The target is an SRPBCC family protein.

Target sequence: MQVAENFVTSAEPAIVWKVLADVERWHEWTPTVLEIKPLGNSGMVVGARYRVVQPRLRPAVYQVTECVPDRRFTWVQRFPGAAMVADHRITQREASTEVELSFSSSGLLGNIVGKVFSRLITNYVRTEARSLKHRCESGI

Starting minibinder: MKDKEFMEALKILAEFADKHPDSLENEKYQELLMDLAASGSEEALGELIKFLYETNPNFRKFIKKLKQ

In silico complex, binder last:
């Protein structure tokens, strides 16, 4: 299962990145996050692990597997029979910035979860994208 | 451990979910599935399968067909 949401903003890539990479403050701008805390040293770097708490979902641990400042980061939750991948991409266009948020699930258990919770996951990715756009454009 | 048995049980559950997606809209199944997703444990998978077998006629019928 895969879900993606895109938006375009006048905010510069560095501004979008500053909001996205500061994952401990996501609870301030998206209702899809109750809490994100590091399980070690804080910071957006490959290998960093975060405990993510969202409404109606169990707490999950995500580990950063890719990080390119101002451009993208990816983090992954793994358990037997499943991989859950969240990807965050920032692309500079001529007069604007394009942002894509995506979530995918794979493996036998990941496919079951993706099928059963597809409406909830789709709603969360969409809400997160709208909230991110609002945050980036509000100047805060 | 029973990694082979765990994966076989997941395969059975995945096939059932594919054939009967609406059968899993029950709140209790979703809670047990979330517990399984959070833990990845044999115990959590066993609880979900046991509860499905006890409460879901489509799942019982599906399991019986697999034995044939």
């Amino acid at each position: 299962m895969q879900v993606a949401e895109n938006f375009v903003t006048s905010a510069e890539p560095a501004i979008v990145w500053k909001v996205l990479a500061d994952v401990e403050r996501w609870h301030e701008w998206t209702p899809t996050v109750l809490e994100i805390k590091p399980l070690g040293n804080s910071g957006m770097v490959v290998g960093a692990r975060y405990r993510v708490v969202q409404p109606r979902l169990r707490p999950a641990v995500y580990q950063v597997t890719e990080c390119v400042p101002d451009r993208r980061f990816t983090w992954v939750q793994r358990f037997p029979g499943a991989a859950m991948v969240a990807d965050h991409r920032i692309t500079q266009r001529e007069a604007s910035t394009e942002v894509e948020l995506s979530f995918s699930s794979s493996g036998l258990l990941g496919n079951i979860v993706g099928k059963v919770f597809s409406r909830l996951i789709t709603n969360y990715v969409r809400t997160e994208a709208r909230s991110l756009k609002h945050r980036c454009e509000s100047g805060i | 451990m029973k990694d082979k048995e765990f994966m076989e049980a997941l395969k059975i559950l995945a096939e059932f979910a594919d054939k009967h997606p609406d059968s899993l809209e029950n709140e209790k199944y979703q809670e047990l599935l979330m517990d399984l997703a959070a833990s990845g444990s044999e115990e959590a998978l066993g609880e979900l399968i046991k509860f499905l077998y006890e409460t879901n006629p489509n799942f019982r019928k599906f399991i019986k067909k697999l034995k044939q």

All structures and binding changes here are a computational model's predictions, not measurements.

## Mutant 1

Problem: What does Leu10Asn do in the binder's first helix?

Solution: It is predicted to be harmful, so the starting design remains the template, the best design so far. Leu10 rests against the target's Leu108 and Leu109, which probably suit a polar amide poorly. The mutant cannot be placed reliably.

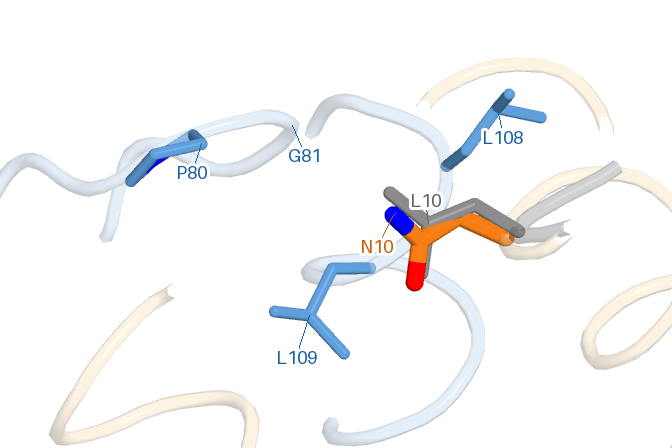
Leu10Asn overlaid on the template's pose near target Leu108 and Leu109, with the old side chain gray, the new orange and target residues blue. In every panel, a dashed line is a polar contact in that particular model; the text counts only contacts that most of the models share.

## Mutant 2

Problem: How does Leu33Gln fare in the second helix?

Solution: The prediction is very harmful. Leu33 nestles among the target's Ile112, Val113, Val116 and Phe117, and glutamine leaves no dependable pose. Burying its amide there is probably costly.

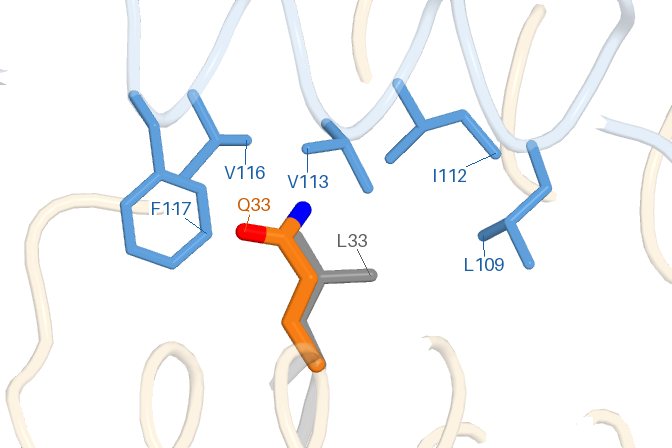
Leu33Gln overlaid on the template's pose near target Ile112, Val113, Val116 and Phe117.

## Mutant 3

Problem: What follows from Leu24Ile/Met34Tyr?

Solution: The pair is predicted to be harmful. Leu24, in a loop, touches the target's Val116, while Met34 meets its Leu57, Arg58 and Phe117. The mutant's placement is uncertain, and either change could be responsible.

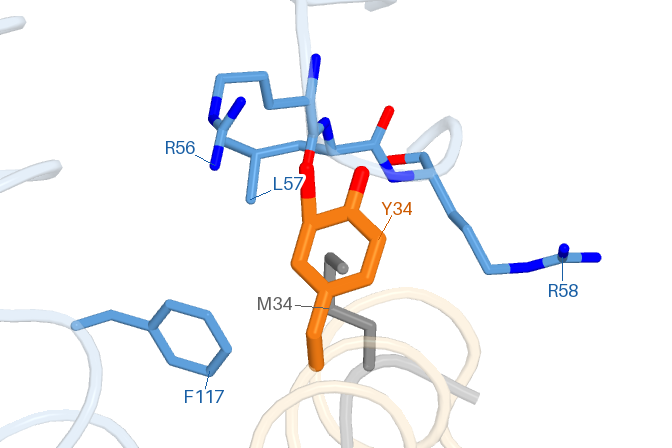
Met34Tyr with target Leu57, Arg58 and Phe117.

## Mutant 4

Problem: What does Leu13Phe do in the first helix?

Solution: It is predicted to be harmless but no improvement, so the template stays. Both side chains lean on the target's Ile112, and the ring finds no new partner.

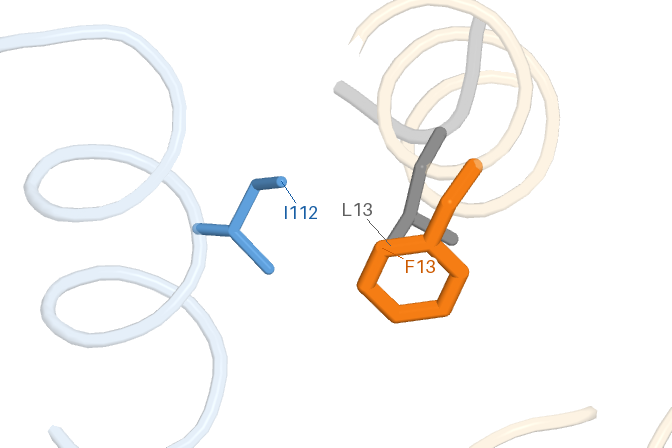
Leu13Phe with target Ile112.

## Mutant 5

Problem: How does Ala37Val affect the second helix's fit?

Solution: The model predicts a helpful change, making this the template. Valine keeps alanine's contact with the target's Phe79 and also reaches Leu109, probably filling spare hydrophobic space.

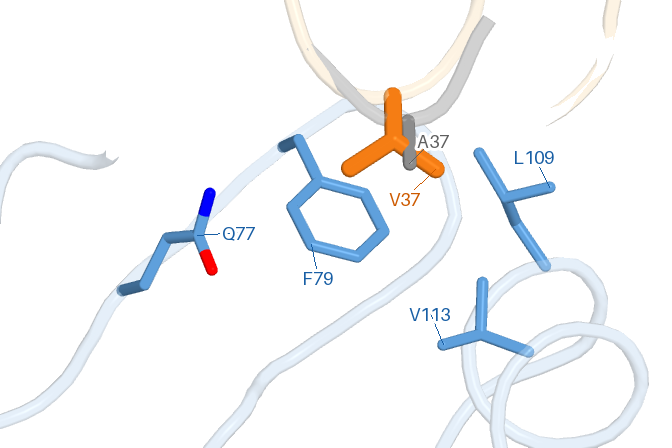
Ala37Val with target Phe79 and Leu109.

## Mutant 6

Problem: What comes of Lys2Phe/Ala38Asp?

Solution: Together they are predicted to be helpful, and both are kept. Lys2, near the binder's N-terminus, had no lasting partner, whereas phenylalanine lies against the target's Pro80. Ala38 simply touched the target's Arg58, whereas aspartate forms a salt bridge with it. Either gain, or both, could matter.

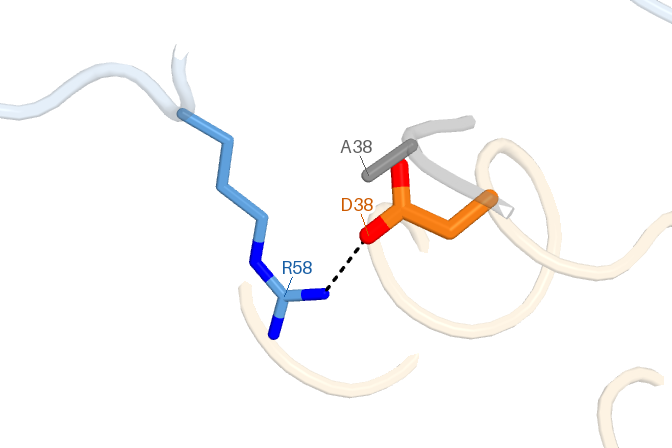
Ala38Asp with target Arg58.

## Mutant 7

Problem: What happens when Glu25Asp shortens a loop side chain?

Solution: This is predicted to be helpful and joins the template. Aspartate retains the salt bridge to the target's Arg119 and now also packs against that residue, suggesting a snugger fit.

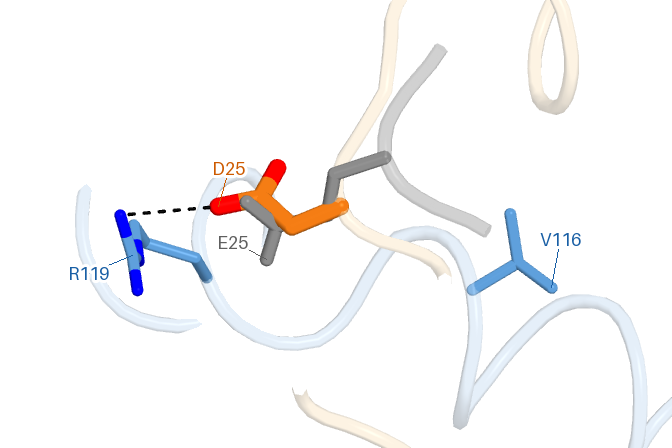
Glu25Asp with target Val116 and Arg119.

## Mutant 8

Problem: How does Lys11Trp/Glu31Trp/Asp35Tyr fare?

Solution: The trio is predicted to be very harmful. In the template, Lys11 touches the target's Leu108, while Glu31 makes a backbone hydrogen bond and Asp35 a salt bridge with its Arg58. No trustworthy pose emerges. Added bulk and lost charge are both plausible causes.

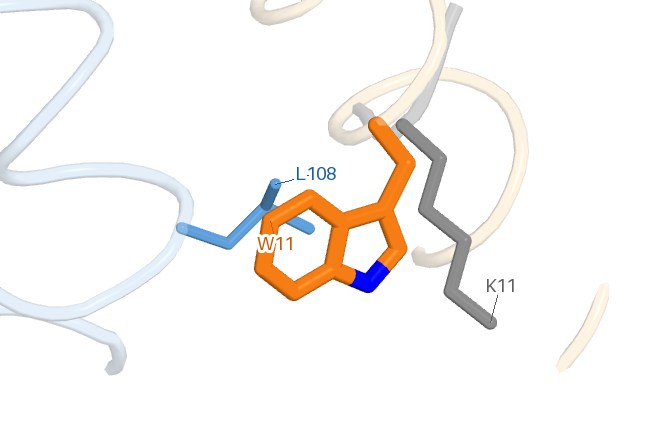
Lys11Trp overlaid on the template's pose near target Leu108.

## Mutant 9

Problem: What does Leu24Arg do in the loop?

Solution: A harmful effect is predicted. Arginine keeps the contact with the target's Val116, hydrogen-bonds to Ser118 and touches Arg119, but repulsion from that nearby positive charge may outweigh the gains. The binder's Tyr29 also replaces Gln30 in packing against Val116.

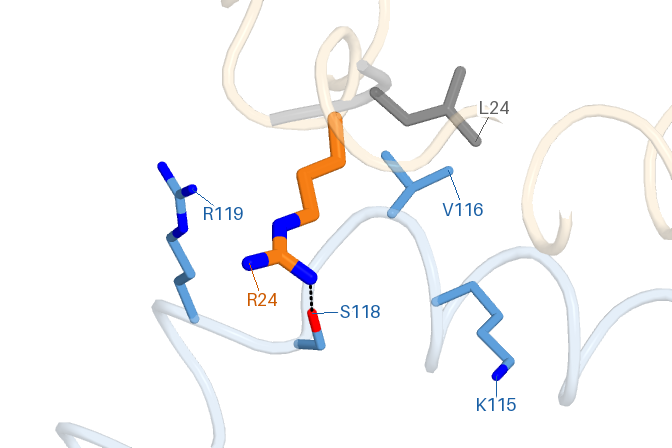
Leu24Arg with target Val116, Ser118 and Arg119.

## Mutant 10

Problem: What is the effect of Leu24Gln/Gln30Met?

Solution: The pair is predicted to be harmless, without displacing the template. Gln24 still touches the target's Val116 and adds a hydrogen bond to the Arg119 backbone. Met30 retains contact with the target's Phe117 but loses glutamine's packing and hydrogen bond with Val116. These changes, with some new contacts elsewhere, may cancel out.

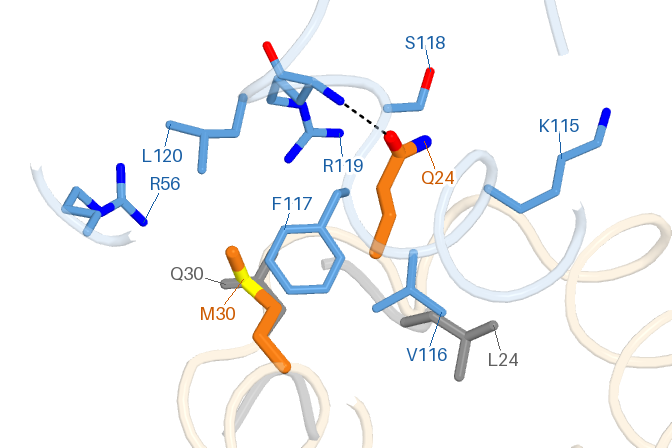
Leu24Gln/Gln30Met with target Val116, Phe117 and Arg119.

## Mutant 11

Problem: What about Leu13Tyr?

Solution: It comes out harmless in the prediction, and is not adopted. Tyrosine meets the target's Ile112 as leucine did, though the binder's Gln30 stops packing against Val116. Position 13 seems to tolerate rings without profiting from them.

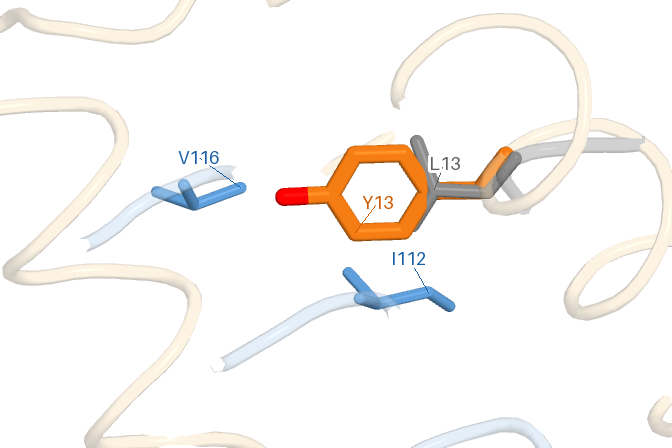
Leu13Tyr with target Ile112 and Val116.

## Mutant 12

Problem: How does Glu31Ile fare in the second helix?

Solution: It is predicted to be harmful. The backbone hydrogen bond with the target's Arg58 disappears, and isoleucine only grazes that residue. Losing a negative charge beside arginine may contribute.

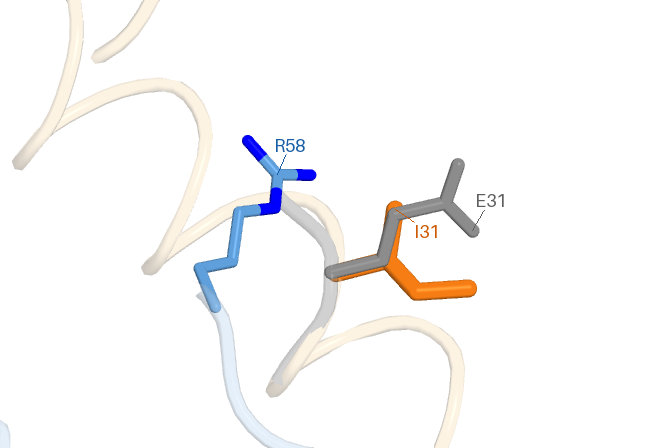
Glu31Ile with target Arg58.

## Mutant 13

Problem: What does Met34Glu/Asp35Glu do?

Solution: The predicted effect is very harmful, and the pose becomes uncertain. Met34 lay against the target's Arg58, Val113 and Phe117, and Asp35 paired with Arg58. A charge beside those hydrophobic residues may be costly, though lengthening residue 35 could also matter.

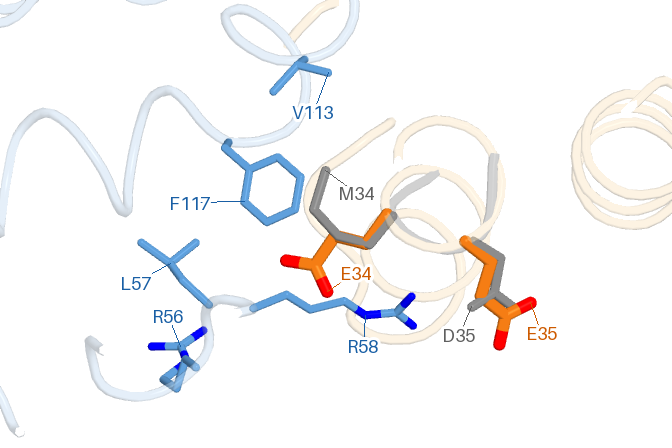
Met34Glu/Asp35Glu overlaid on the template's pose near target Arg58, Val113 and Phe117.

## Mutant 14

Problem: What results from Leu24Phe/Glu27Met?

Solution: This pair is predicted to be very harmful. Phe24 still touches the target's Val116, while Met27 loses glutamate's faint contact with Arg56. Elsewhere, the binder's Ala17 leaves the target's Lys115, and Gln30 loses its hydrogen bond to the Val116 backbone. The ring may dislodge its neighbors, but neither mutation is tested alone.

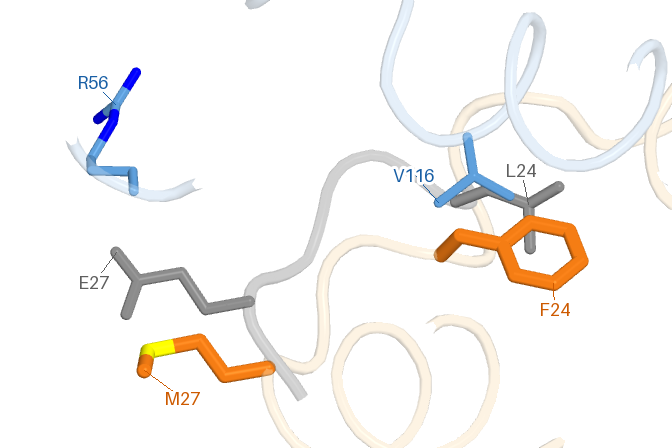
Leu24Phe/Glu27Met with target Arg56 and Val116.

## Mutant 15

Problem: How does Leu24Asn/Met34Gln/Ile49Met fare?

Solution: The combination is predicted to be helpful and becomes the template. Asn24 stays against the target's Val116 and hydrogen-bonds to the Lys115 backbone. Gln34 gives up the target's Val113, keeps Arg58 and Phe117, and hydrogen-bonds to the Arg58 backbone. Residue 49, in the third helix, has no stable target contact before or after. The binder's Asp18 now packs against Lys115, and Tyr29 replaces Gln30 in packing against Val116. Neutral amides may suit these exposed backbone groups, but the credit cannot be divided.

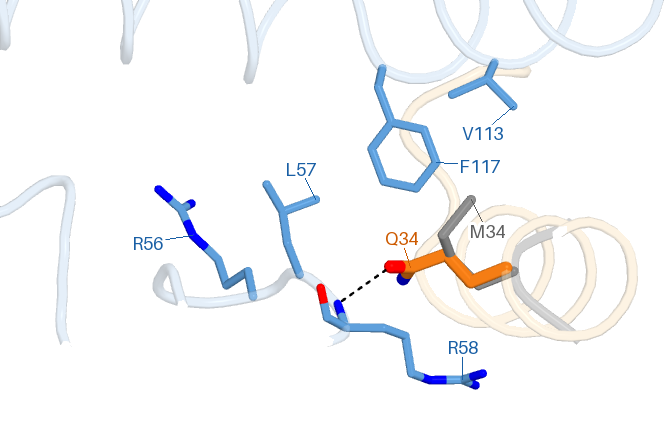
Met34Gln with target Arg58, Val113 and Phe117.

## Mutant 16

Problem: What does Glu31Asp change?

Solution: The swap is predicted to be harmless, and the template stands. Aspartate preserves both the negative charge and the backbone hydrogen bond with the target's Arg58, so length seems unimportant between these acids.

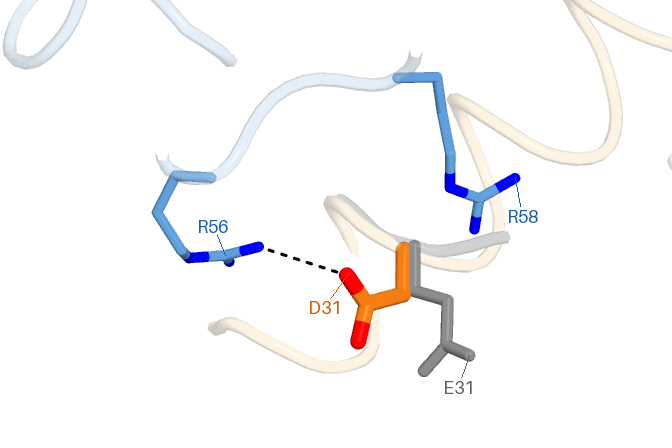
Glu31Asp with target Arg56 and Arg58.

## Mutant 17

Problem: What comes of Asp18Glu/Tyr29Phe?

Solution: Harmless is the prediction, with no gain to carry forward. Glu18 keeps the packing and salt bridge with the target's Lys115, and Phe29 still rests on Val116. Tyrosine's hydroxyl appears dispensable.

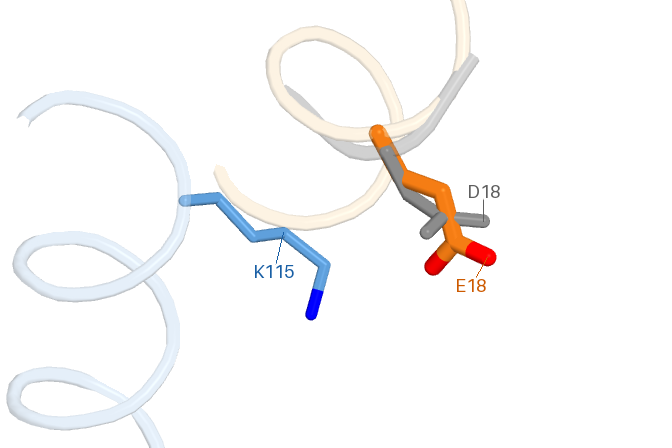
Asp18Glu with target Lys115.

## Mutant 18

Problem: What is the effect of Leu10Arg/Tyr29Ala?

Solution: It is predicted to be very harmful, leaving no credible pose. Leu10 lay against the target's Leu108 and Ile112, and Tyr29 against Val116. Arginine probably suits that greasy surface poorly, as asparagine did, though removing the ring at 29 may contribute.

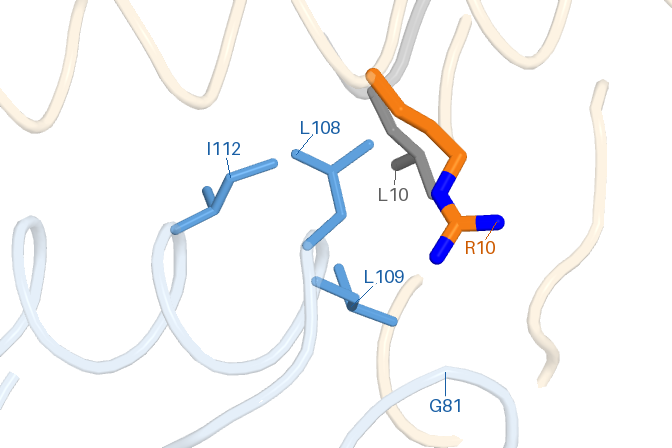
Leu10Arg with target Leu108, Leu109 and Ile112.

## Mutant 19

Problem: How does Asp25Tyr fare in the loop?

Solution: The model predicts a very harmful result. Tyrosine trades the salt bridge and packing with the target's Arg119 for contact with Val116. The binder's Asn24 loses its hold on Lys115 and Val116, and Leu10 leaves Ile112. The acid apparently anchors this loop.

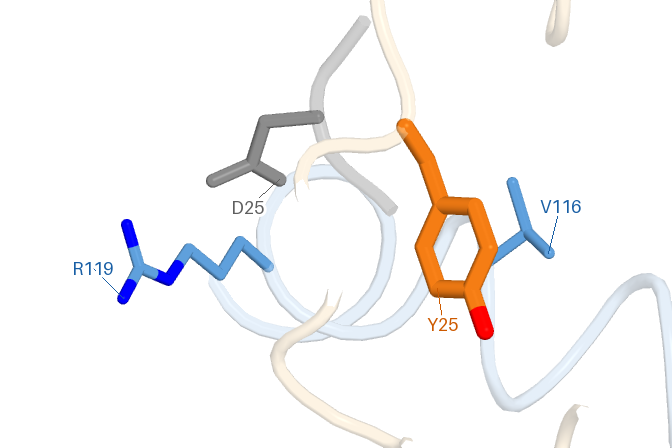
Asp25Tyr with target Val116 and Arg119.

## What the target wants

The best design is mutant 15, carrying Lys2Phe/Leu24Asn/Glu25Asp/Met34Gln/Ala37Val/Ala38Asp/Ile49Met. It is predicted to bind far better than the start, with a confidently modelled interface.

Final sequence: MFDKEFMEALKILAEFADKHPDSNDNEKYQELLQDLVDSGSEEALGELMKFLYETNPNFRKFIKKLKQ

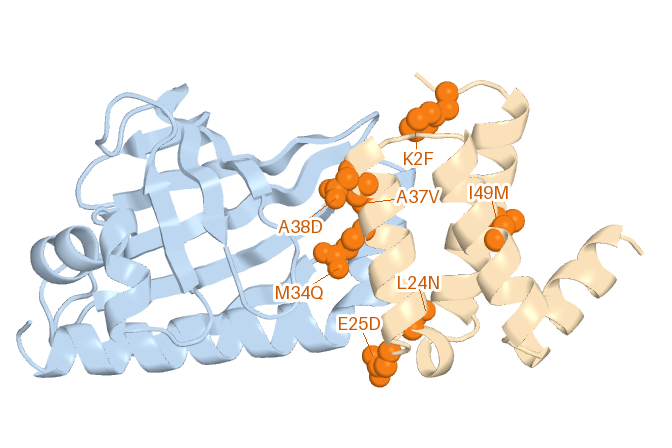
The whole final complex, with the target pale blue, the binder pale orange and side chains differing from the start as orange spheres.

The predictions favor a hydrophobic center, with the binder's Leu10, Leu33 and Val37 covering the target's Leu108-to-Phe117 stretch and Phe79. Position 13 accepts leucine, phenylalanine or tyrosine, and position 29 either of those rings.

Around that center they favor acids facing the target's positive charges: Asp25 for Arg119, an acid at 18 for Lys115, and acids at 31, 35 and 38 near Arg58. Asn24 and Gln34, which hydrogen-bond to the target's backbone, are supported only in combination, as are Phe2 against the target's Pro80 and Asp38.

They disfavor polar side chains at binder positions 10 and 33, arginine at 24, and bulky uncharged replacements for the acids at 25 and 31. Rings at 24 or 34 and an acid at 34 are also suspect, though each appears only alongside another mutation.